The target is an Arm DNA-binding domain-containing protein from Tannerella forsythia, and the sequence used may be just one domain of it. Its site is a helical face mixing hydrophobic and charged side chains, bordered by a loop and strands. The binder is a nanobody of 124 residues, numbered sequentially rather than by an antibody scheme. Nothing here is measured: every structure and every effect on binding is a model's prediction.

Target sequence: MKSTFRILFYVKRDKQRADGTAPIMCRITVDGQASRFNTKMNINPVYWDAKAAAATGRTKEAMEINSFLNEIKTSIYKFITIC

Starting nanobody: QVQLVESGGGLVQAGGSLKVSCAASGRSVSYYAIAWFRQAPGKEREFVSGIDTDDNTGYADSVKGRFTISRDNTKNTVSLQMDSLKPEDTAVYYCAAPPVVFGLPIPESQVNYWGQGTQVTVSS

Modelled complex:
Amino acid sequence: MKSTFRILFYVKRDKQRADGTAPIMCRITVDGQASRFNTKMNINPVYWDAKAAAATGRTKEAMEINSFLNEIKTSIYKFITIC
Amino acid sequence: QVQLVESGGGLVQAGGSLKVSCAASGRSVSYYAIAWFRQAPGKEREFVSGIDTDDNTGYADSVKGRFTISRDNTKNTVSLQMDSLKPEDTAVYYCAAPPVVFGLPIPESQVNYWGQGTQVTVSS
């Protein structure tokens, strides 16, 4: 029941599209068991900071992506905390 | 941030039909699972129907076969077609936007954004 838990956002570069964007994925790991889902956001990998797991820059698009990734993270933590 | 506004509520005779819509602004509706909840007078809010980001749908047992949820990403809306309405369907209907779904029915605790609600009244 009590376990290790991690959330990671990453860009799936092997699925880069013709317009240069690639999907942002979320991996949730619980006790070494991973689940993945597509956030439905896409970003040019040039504007992705893998160490920070976030979009770079202060453009409207980058801030919207980072805001949505934070919403996802908050929702996952809320679920884990309640349970 | 996303803002949700419901519309299409009203008064309808039992056996009639009504369509309620949820208009999203600020962000594409395609990023969210969208659910309809309803609250009848004196009752707790209950899940009615949901549609996930891959367009899989779910329904409460009390509405299966009568209600149909759909998403229109072009209009940035989610709609609930309600057929064969009964007086017990009378409620305020709320649109809800959880970005992550951990199961069906969608629990209120997963909802990040609520609309103001639209009243549906079914007369006998």
């Amino acid at each position: 029941m009590k376990s290790t838990f991690r959330i990671l956002f990453y860009v799936k570069r092997d699925k880069q599209r013709a317009d240069g964007t690639a999907p942002i994925m979320c991996r949730i790991t619980v006790d070494g068991q991973a689940s993945r889902f597509n956030t439905k956001m896409n970003i040019n990998p040039v504007y992705w900071d893998a160490k920070a797991a976030a979009a770079t820059g202060r453009t409207k698009e980058a801030m919207e992506i980072n805001s949505f990734l934070n919403e996802i993270k908050t929702s996952i933590y809320k679920f884990i905390t309640i349970c | 941030q996303v803002q949700l506004v419901e519309s299409g509520g009203g008064l309808v005779q039992a056996g009639g039909s009504l369509k309620v819509s949820c208009a999203a602004s600020g962000r594409s509706v395609s990023y969210y699972a969208i659910a309809w909840f309803r609250q009848a007078p004196g009752k707790e809010r209950e899940f009615v129907s949901g549609i996930d980001t891959d367009d899989n749908t779910g329904y409460a047992d009390s509405v299966k076969g009568r209600f149909t949820i759909s998403r229109d990403n072009t209009k940035n809306t989610v709609s609930l077609q309600m057929d064969s309405l009964k007086p017990e369907d009378t409620a305020v209907y709320y649109c809800a936007a959880p970005p992550v779904v951990f199961g069906l029915p969608i629990p209120e605790s997963q909802v990040n954004y609520w609309g103001q609600g639209t009243q549906v009244t079914v007369s006998s």

At the outset, the binder's CDR1 lies against target Phe68 and Glu71, CDR2 reaches Lys40, and CDR3 follows the helix toward Phe79. Each candidate is compared with the parent sequence, the best design up to that point.

We begin with Arg27 to Tyr and Tyr31 to Leu, and the interface is predicted to bind far worse. In the parent, these CDR1 residues supply a salt bridge to target Glu71 and packing around Lys40, Met41 and Phe68. The candidate has no reliable pose, so we cannot assign blame to either swap. The parent stays.

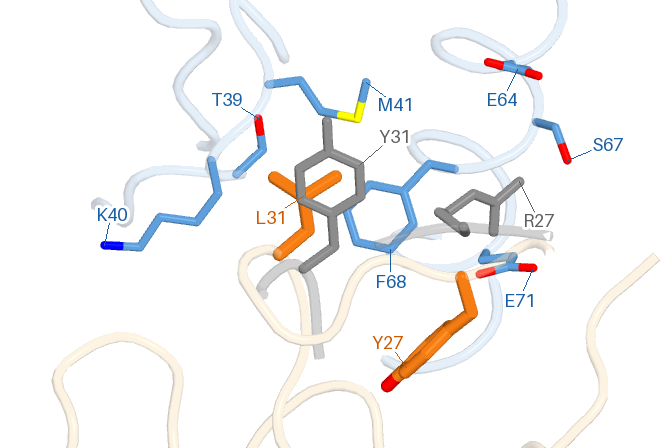
Arg27 to Tyr and Tyr31 to Leu, laid onto the parent's pose near target Lys40, Phe68 and Glu71, with old side chains gray, new ones orange and target residues blue. Throughout, dashed lines are the polar contacts of just the one model drawn; the description keeps to bonds found in a majority of the models.

Next come Tyr31 to Leu and Phe102 to Thr. Predicted affinity improves. Leucine keeps the tyrosine's packing on target Lys40, Met41 and Phe68, suggesting that this spot needs no aromatic ring. In CDR3, the smaller threonine still touches target Phe79. These similar contacts do not explain the gain, but both swaps enter the parent sequence.

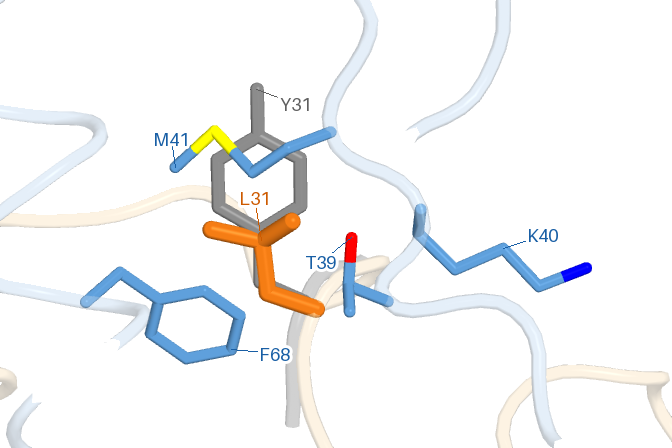
Tyr31 to Leu beside target Lys40, Met41 and Phe68.

Tyr32 to Phe makes modelled binding much weaker. This CDR1 tyrosine rests on target Phe68 and Glu71 and hydrogen-bonds to the glutamate. Removing just its hydroxyl leaves no dependable pose, which suggests that the bond helps anchor the loop. We keep the tyrosine.

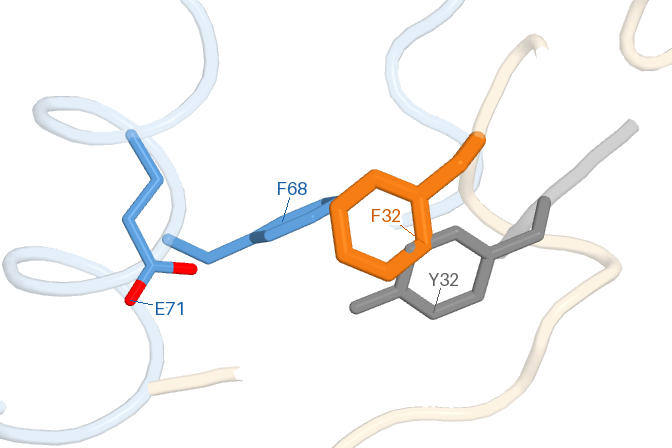
Tyr32 to Phe beside target Phe68 and Glu71.

The predicted effect of Leu31 to Ala, Asn112 to Gln and Tyr113 to Gln is that binding gets far weaker. Alanine removes most of the side chain facing target Lys40, Met41 and Phe68. In CDR3, Asn112 only grazes the helix, whereas Tyr113 packs against and hydrogen-bonds to Glu71. No pose is trustworthy, the individual costs are unknown, and the candidate is dropped.

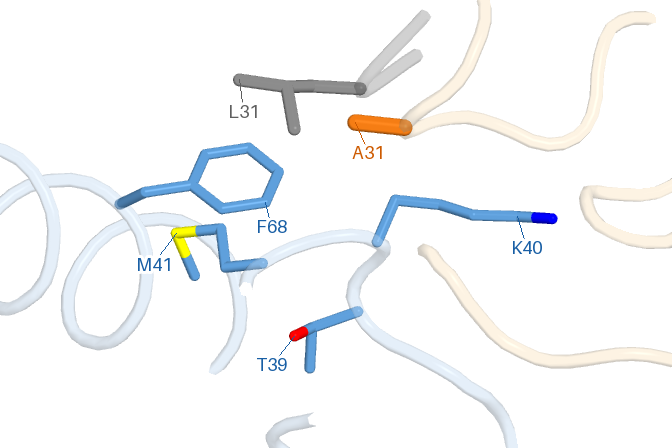
Leu31 to Ala beside target Lys40, Met41 and Phe68.

With Pro99 to Val in place, the target is expected to be engaged about as well as by the parent. This CDR3 position trades packing on target Phe68 for Glu71 and Ile72, while binder Val100 loses Phe37. One small nonpolar side chain seems to serve as well as the other, and proline stays.

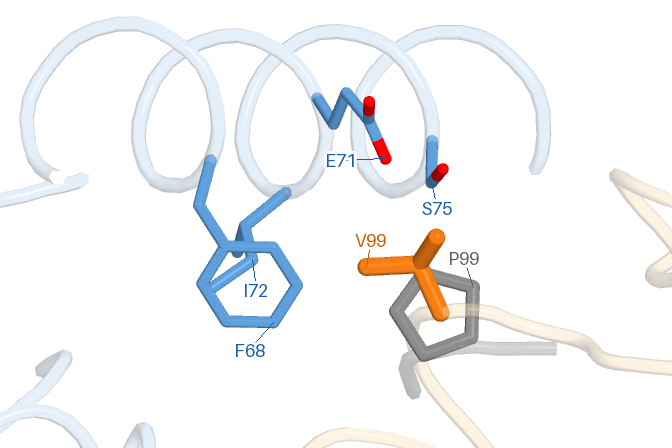
Pro99 to Val beside target Phe68, Glu71 and Ile72.

For the candidate with Arg27 to Tyr, Ser28 to Phe and Val29 to Ala, the interface is predicted to bind far better. Position 27 gives up salt bridges to target Glu64 and Glu71 and instead packs along Lys60, Glu61 and Glu64. Serine made no lasting contact, but Phe28 covers Met41, Glu64, Ile65 and Phe68, a largely hydrophobic patch that suits a ring. Position 29 stays out of contact.

Burying that patch may be what makes Tyr27 workable here, unlike in the opening candidate, though no swap is isolated. All three are carried forward.

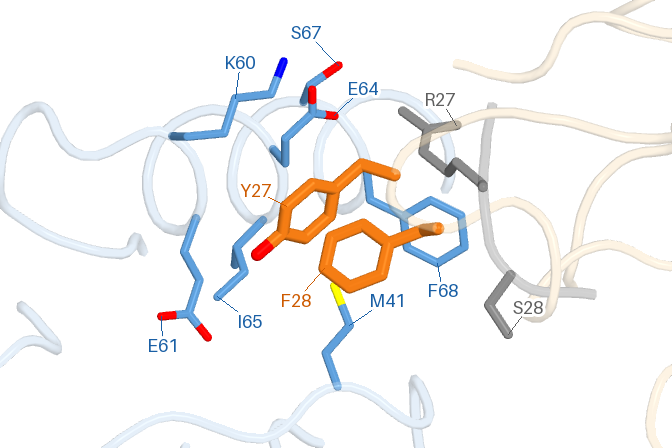
Arg27 to Tyr and Ser28 to Phe beside target Met41, Lys60, Glu61, Glu64, Ile65 and Phe68.

Now take Leu31 to Gly, Tyr32 to Phe and Ser109 to Lys. Computed affinity worsens sharply. Glycine removes the side chain that packed on target Lys40 and Phe68, and phenylalanine again cannot hydrogen-bond to Glu71. The CDR3 lysine adds a positive charge where serine brushed target Lys78. Any of these could contribute, but there is no credible pose to inspect. The parent stands.

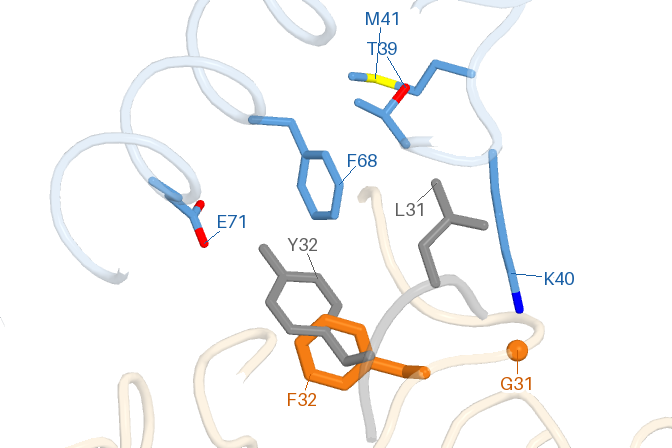
Leu31 to Gly and Tyr32 to Phe, laid onto the parent's pose near target Lys40, Phe68 and Glu71.

Thr102 to Trp makes predicted binding stronger. In the current parent, threonine no longer holds a steady contact. Tryptophan spans target Ile28, Ile76 and Phe79 and hydrogen-bonds to Ser75, while binder Gln110 also gains hydrogen bonds to Ser75. Some neighbouring CDR3 packing is lost, but a broad ring with a hydrogen-bond donor appears to suit this hydrophobic patch and its polar rim. This candidate becomes the parent.

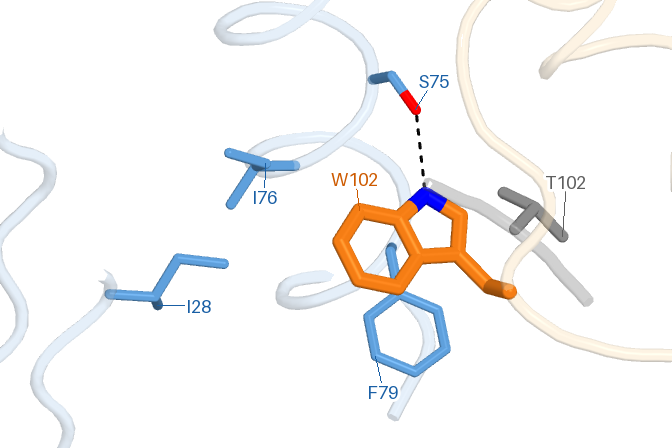
Thr102 to Trp beside target Ile28, Ser75, Ile76 and Phe79.

The expected effect of Phe28 to Trp is weaker binding. Tryptophan keeps the packing on target Met41, Glu64 and Ile65, and adds Phe68 and a hydrogen bond to the Glu64 backbone. The contacts do not account for the loss, a reminder that touching more need not mean fitting better. Phenylalanine stays.

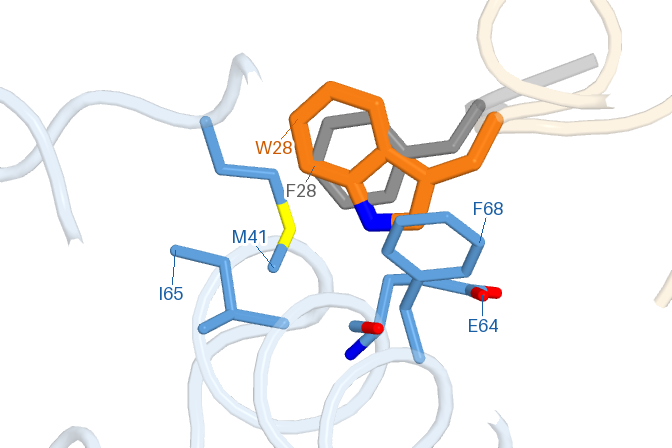
Phe28 to Trp beside target Met41, Glu64, Ile65 and Phe68.

With Tyr27 to Leu, Leu31 to Tyr and Ser109 to Asp in place, the target is predicted to be engaged far worse than by the parent. Leu27 reaches target Glu64 but loses Lys60 and Glu61. Tyr31 adds Met41, and Asp109 packs on Lys78 while keeping the backbone hydrogen bond to it. Reduced coverage at position 27 is a plausible cause, although the swaps are not separated. None is kept.

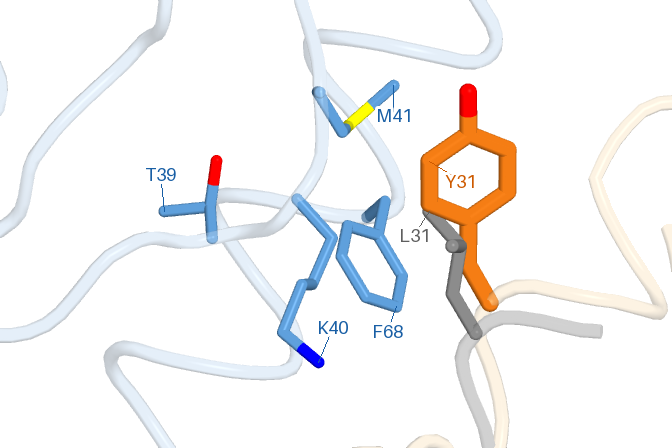
Leu31 to Tyr beside target Lys40, Met41 and Phe68.

For Val100 to Thr, Trp102 to Val and Tyr113 to His, the modelled interface binds far worse. The more polar Thr100 loses the packing on target Ile72 and Ser75. Val102 merely skims Ser75, leaving the tryptophan's hydrophobic patch behind. His113 preserves the contacts with Glu71, so lost packing seems the likelier explanation. We stay with the parent.

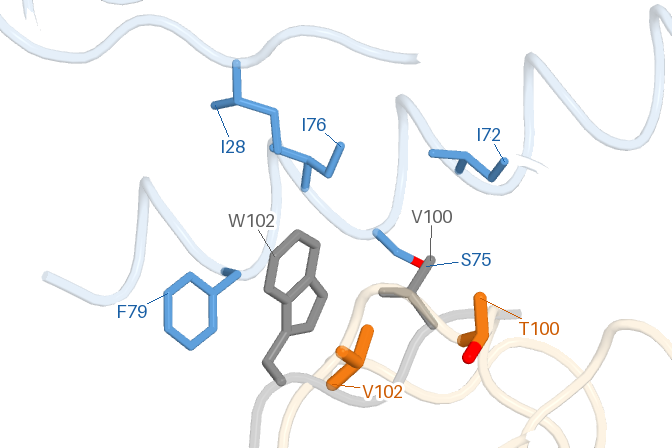
Trp102 to Val and Val100 to Thr beside target Ile28, Ile72, Ser75, Ile76 and Phe79.

The next candidate carries Pro99 to Tyr and Trp102 to Phe. Predicted affinity falls steeply. Tyr99 shifts from target Glu71 to Phe37, Phe68 and Ile72, and binder Val100 loses Ile72. Phe102 retains only Phe79, giving up Ile28, Ile76 and the hydrogen bond to Ser75. Crowding at 99 and shorter reach at 102 may both matter, and both swaps are discarded.

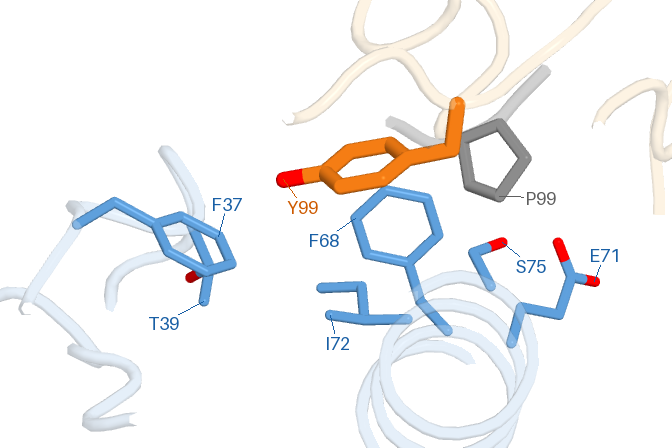
Pro99 to Tyr beside target Phe37, Phe68, Glu71 and Ile72.

Tyr27 to His makes computed binding weaker. Histidine hydrogen-bonds to target Glu61 and Glu64, but no longer packs on Lys60 or Glu61. Exposed hydrogen bonds compete with water and may not repay the loss of the larger ring. Tyrosine stays.

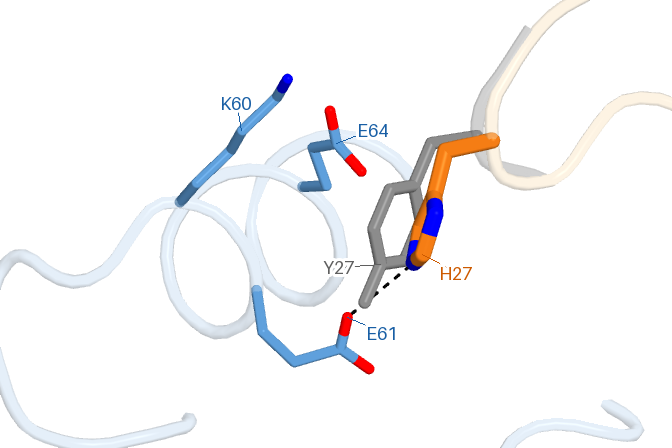
Tyr27 to His beside target Lys60, Glu61 and Glu64.

The predicted effect of Tyr27 to Glu is that binding gets much weaker. Glutamate packs only on target Glu64, losing Lys60 and Glu61. It also brings a negative charge to an acidic stretch, which may explain why the drop is large. The parent is unchanged.

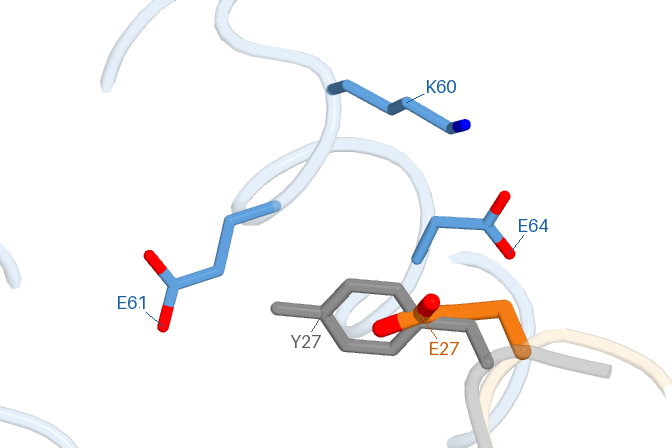
Tyr27 to Glu beside target Lys60, Glu61 and Glu64.

With Asp54 to Ser and Gln110 to Arg in place, the target is expected to be engaged far worse than by the parent. Serine cannot form the CDR2 salt bridge to target Lys40. Arginine replaces a CDR3 glutamine that hydrogen-bonds to the side chain and backbone of Ser75, and adds positive charge near Lys78. Without a convincing pose the causes remain open, and neither swap is adopted.

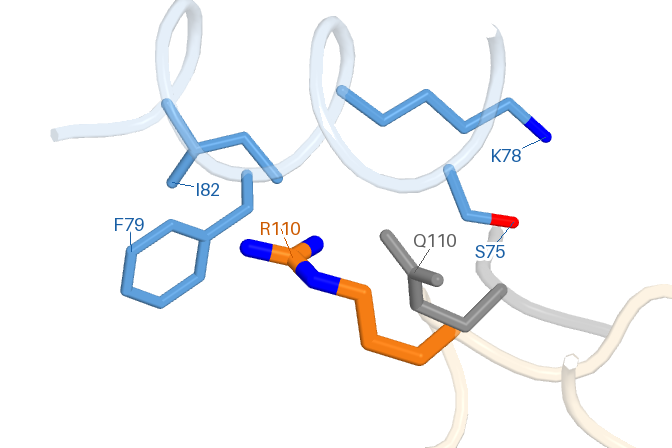
Gln110 to Arg beside target Ser75, Lys78 and Phe79.

For Phe28 to Tyr and Gln110 to Val, the interface is predicted to bind far worse. Tyr28 packs on target Met41, Glu64 and Ile65 as before. Val110 moves to Lys78 and Phe79 and loses the hydrogen bonds to Ser75, as does binder Trp102. That broken network is a reasonable suspect, though the added hydroxyl at 28 could also carry a cost. The parent is retained.

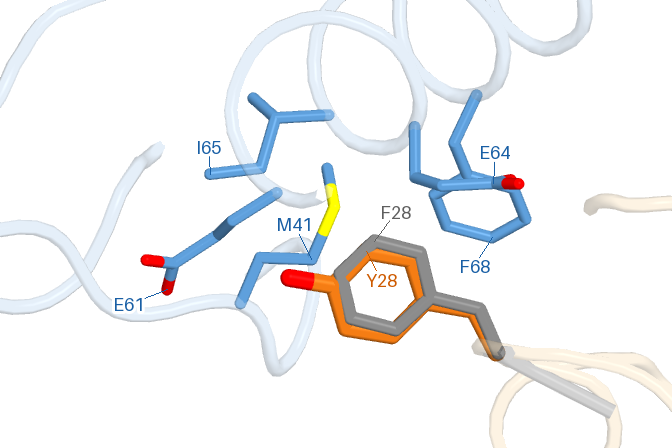
Phe28 to Tyr beside target Met41, Glu64 and Ile65.

The best design overall is the candidate that introduced Trp102, carrying Tyr27, Phe28, Ala29 and Leu31 from earlier steps. It has a confidently modelled interface and is predicted to bind far better than the start.

Final nanobody: QVQLVESGGGLVQAGGSLKVSCAASGYFASLYAIAWFRQAPGKEREFVSGIDTDDNTGYADSVKGRFTISRDNTKNTVSLQMDSLKPEDTAVYYCAAPPVVWGLPIPESQVNYWGQGTQVTVSS

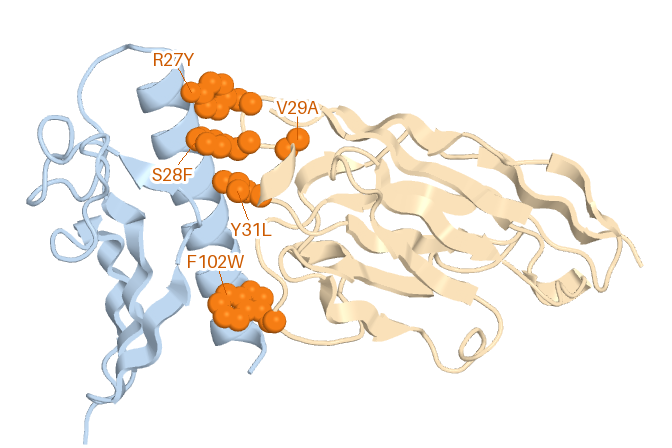
The whole final complex, target pale blue and binder pale orange, with side chains that differ from the start as orange spheres.

For this target, the predictions favor aromatic side chains at both ends of the site: binder Tyr27 along target Lys60, Glu61 and Glu64, Phe28 on Met41 and Ile65, and Trp102 across Ile28, Ile76 and Phe79. Between them, they favor Leu31 on Phe68, Val100 on Ile72 and a small nonpolar residue at 99. Of the polar anchors, Tyr32's hydroxyl on Glu71 has the clearest support. Asp54 on Lys40, Gln110 on Ser75 and a hydrogen-bond donor at 113 also look worth keeping, though they were changed only in combinations.

The predictions argue against removing that hydroxyl, putting a smaller or acidic residue at 27, or enlarging Phe28. With less certainty, they also disfavor trimming Leu31 or Trp102 and placing positive charge near target Lys78.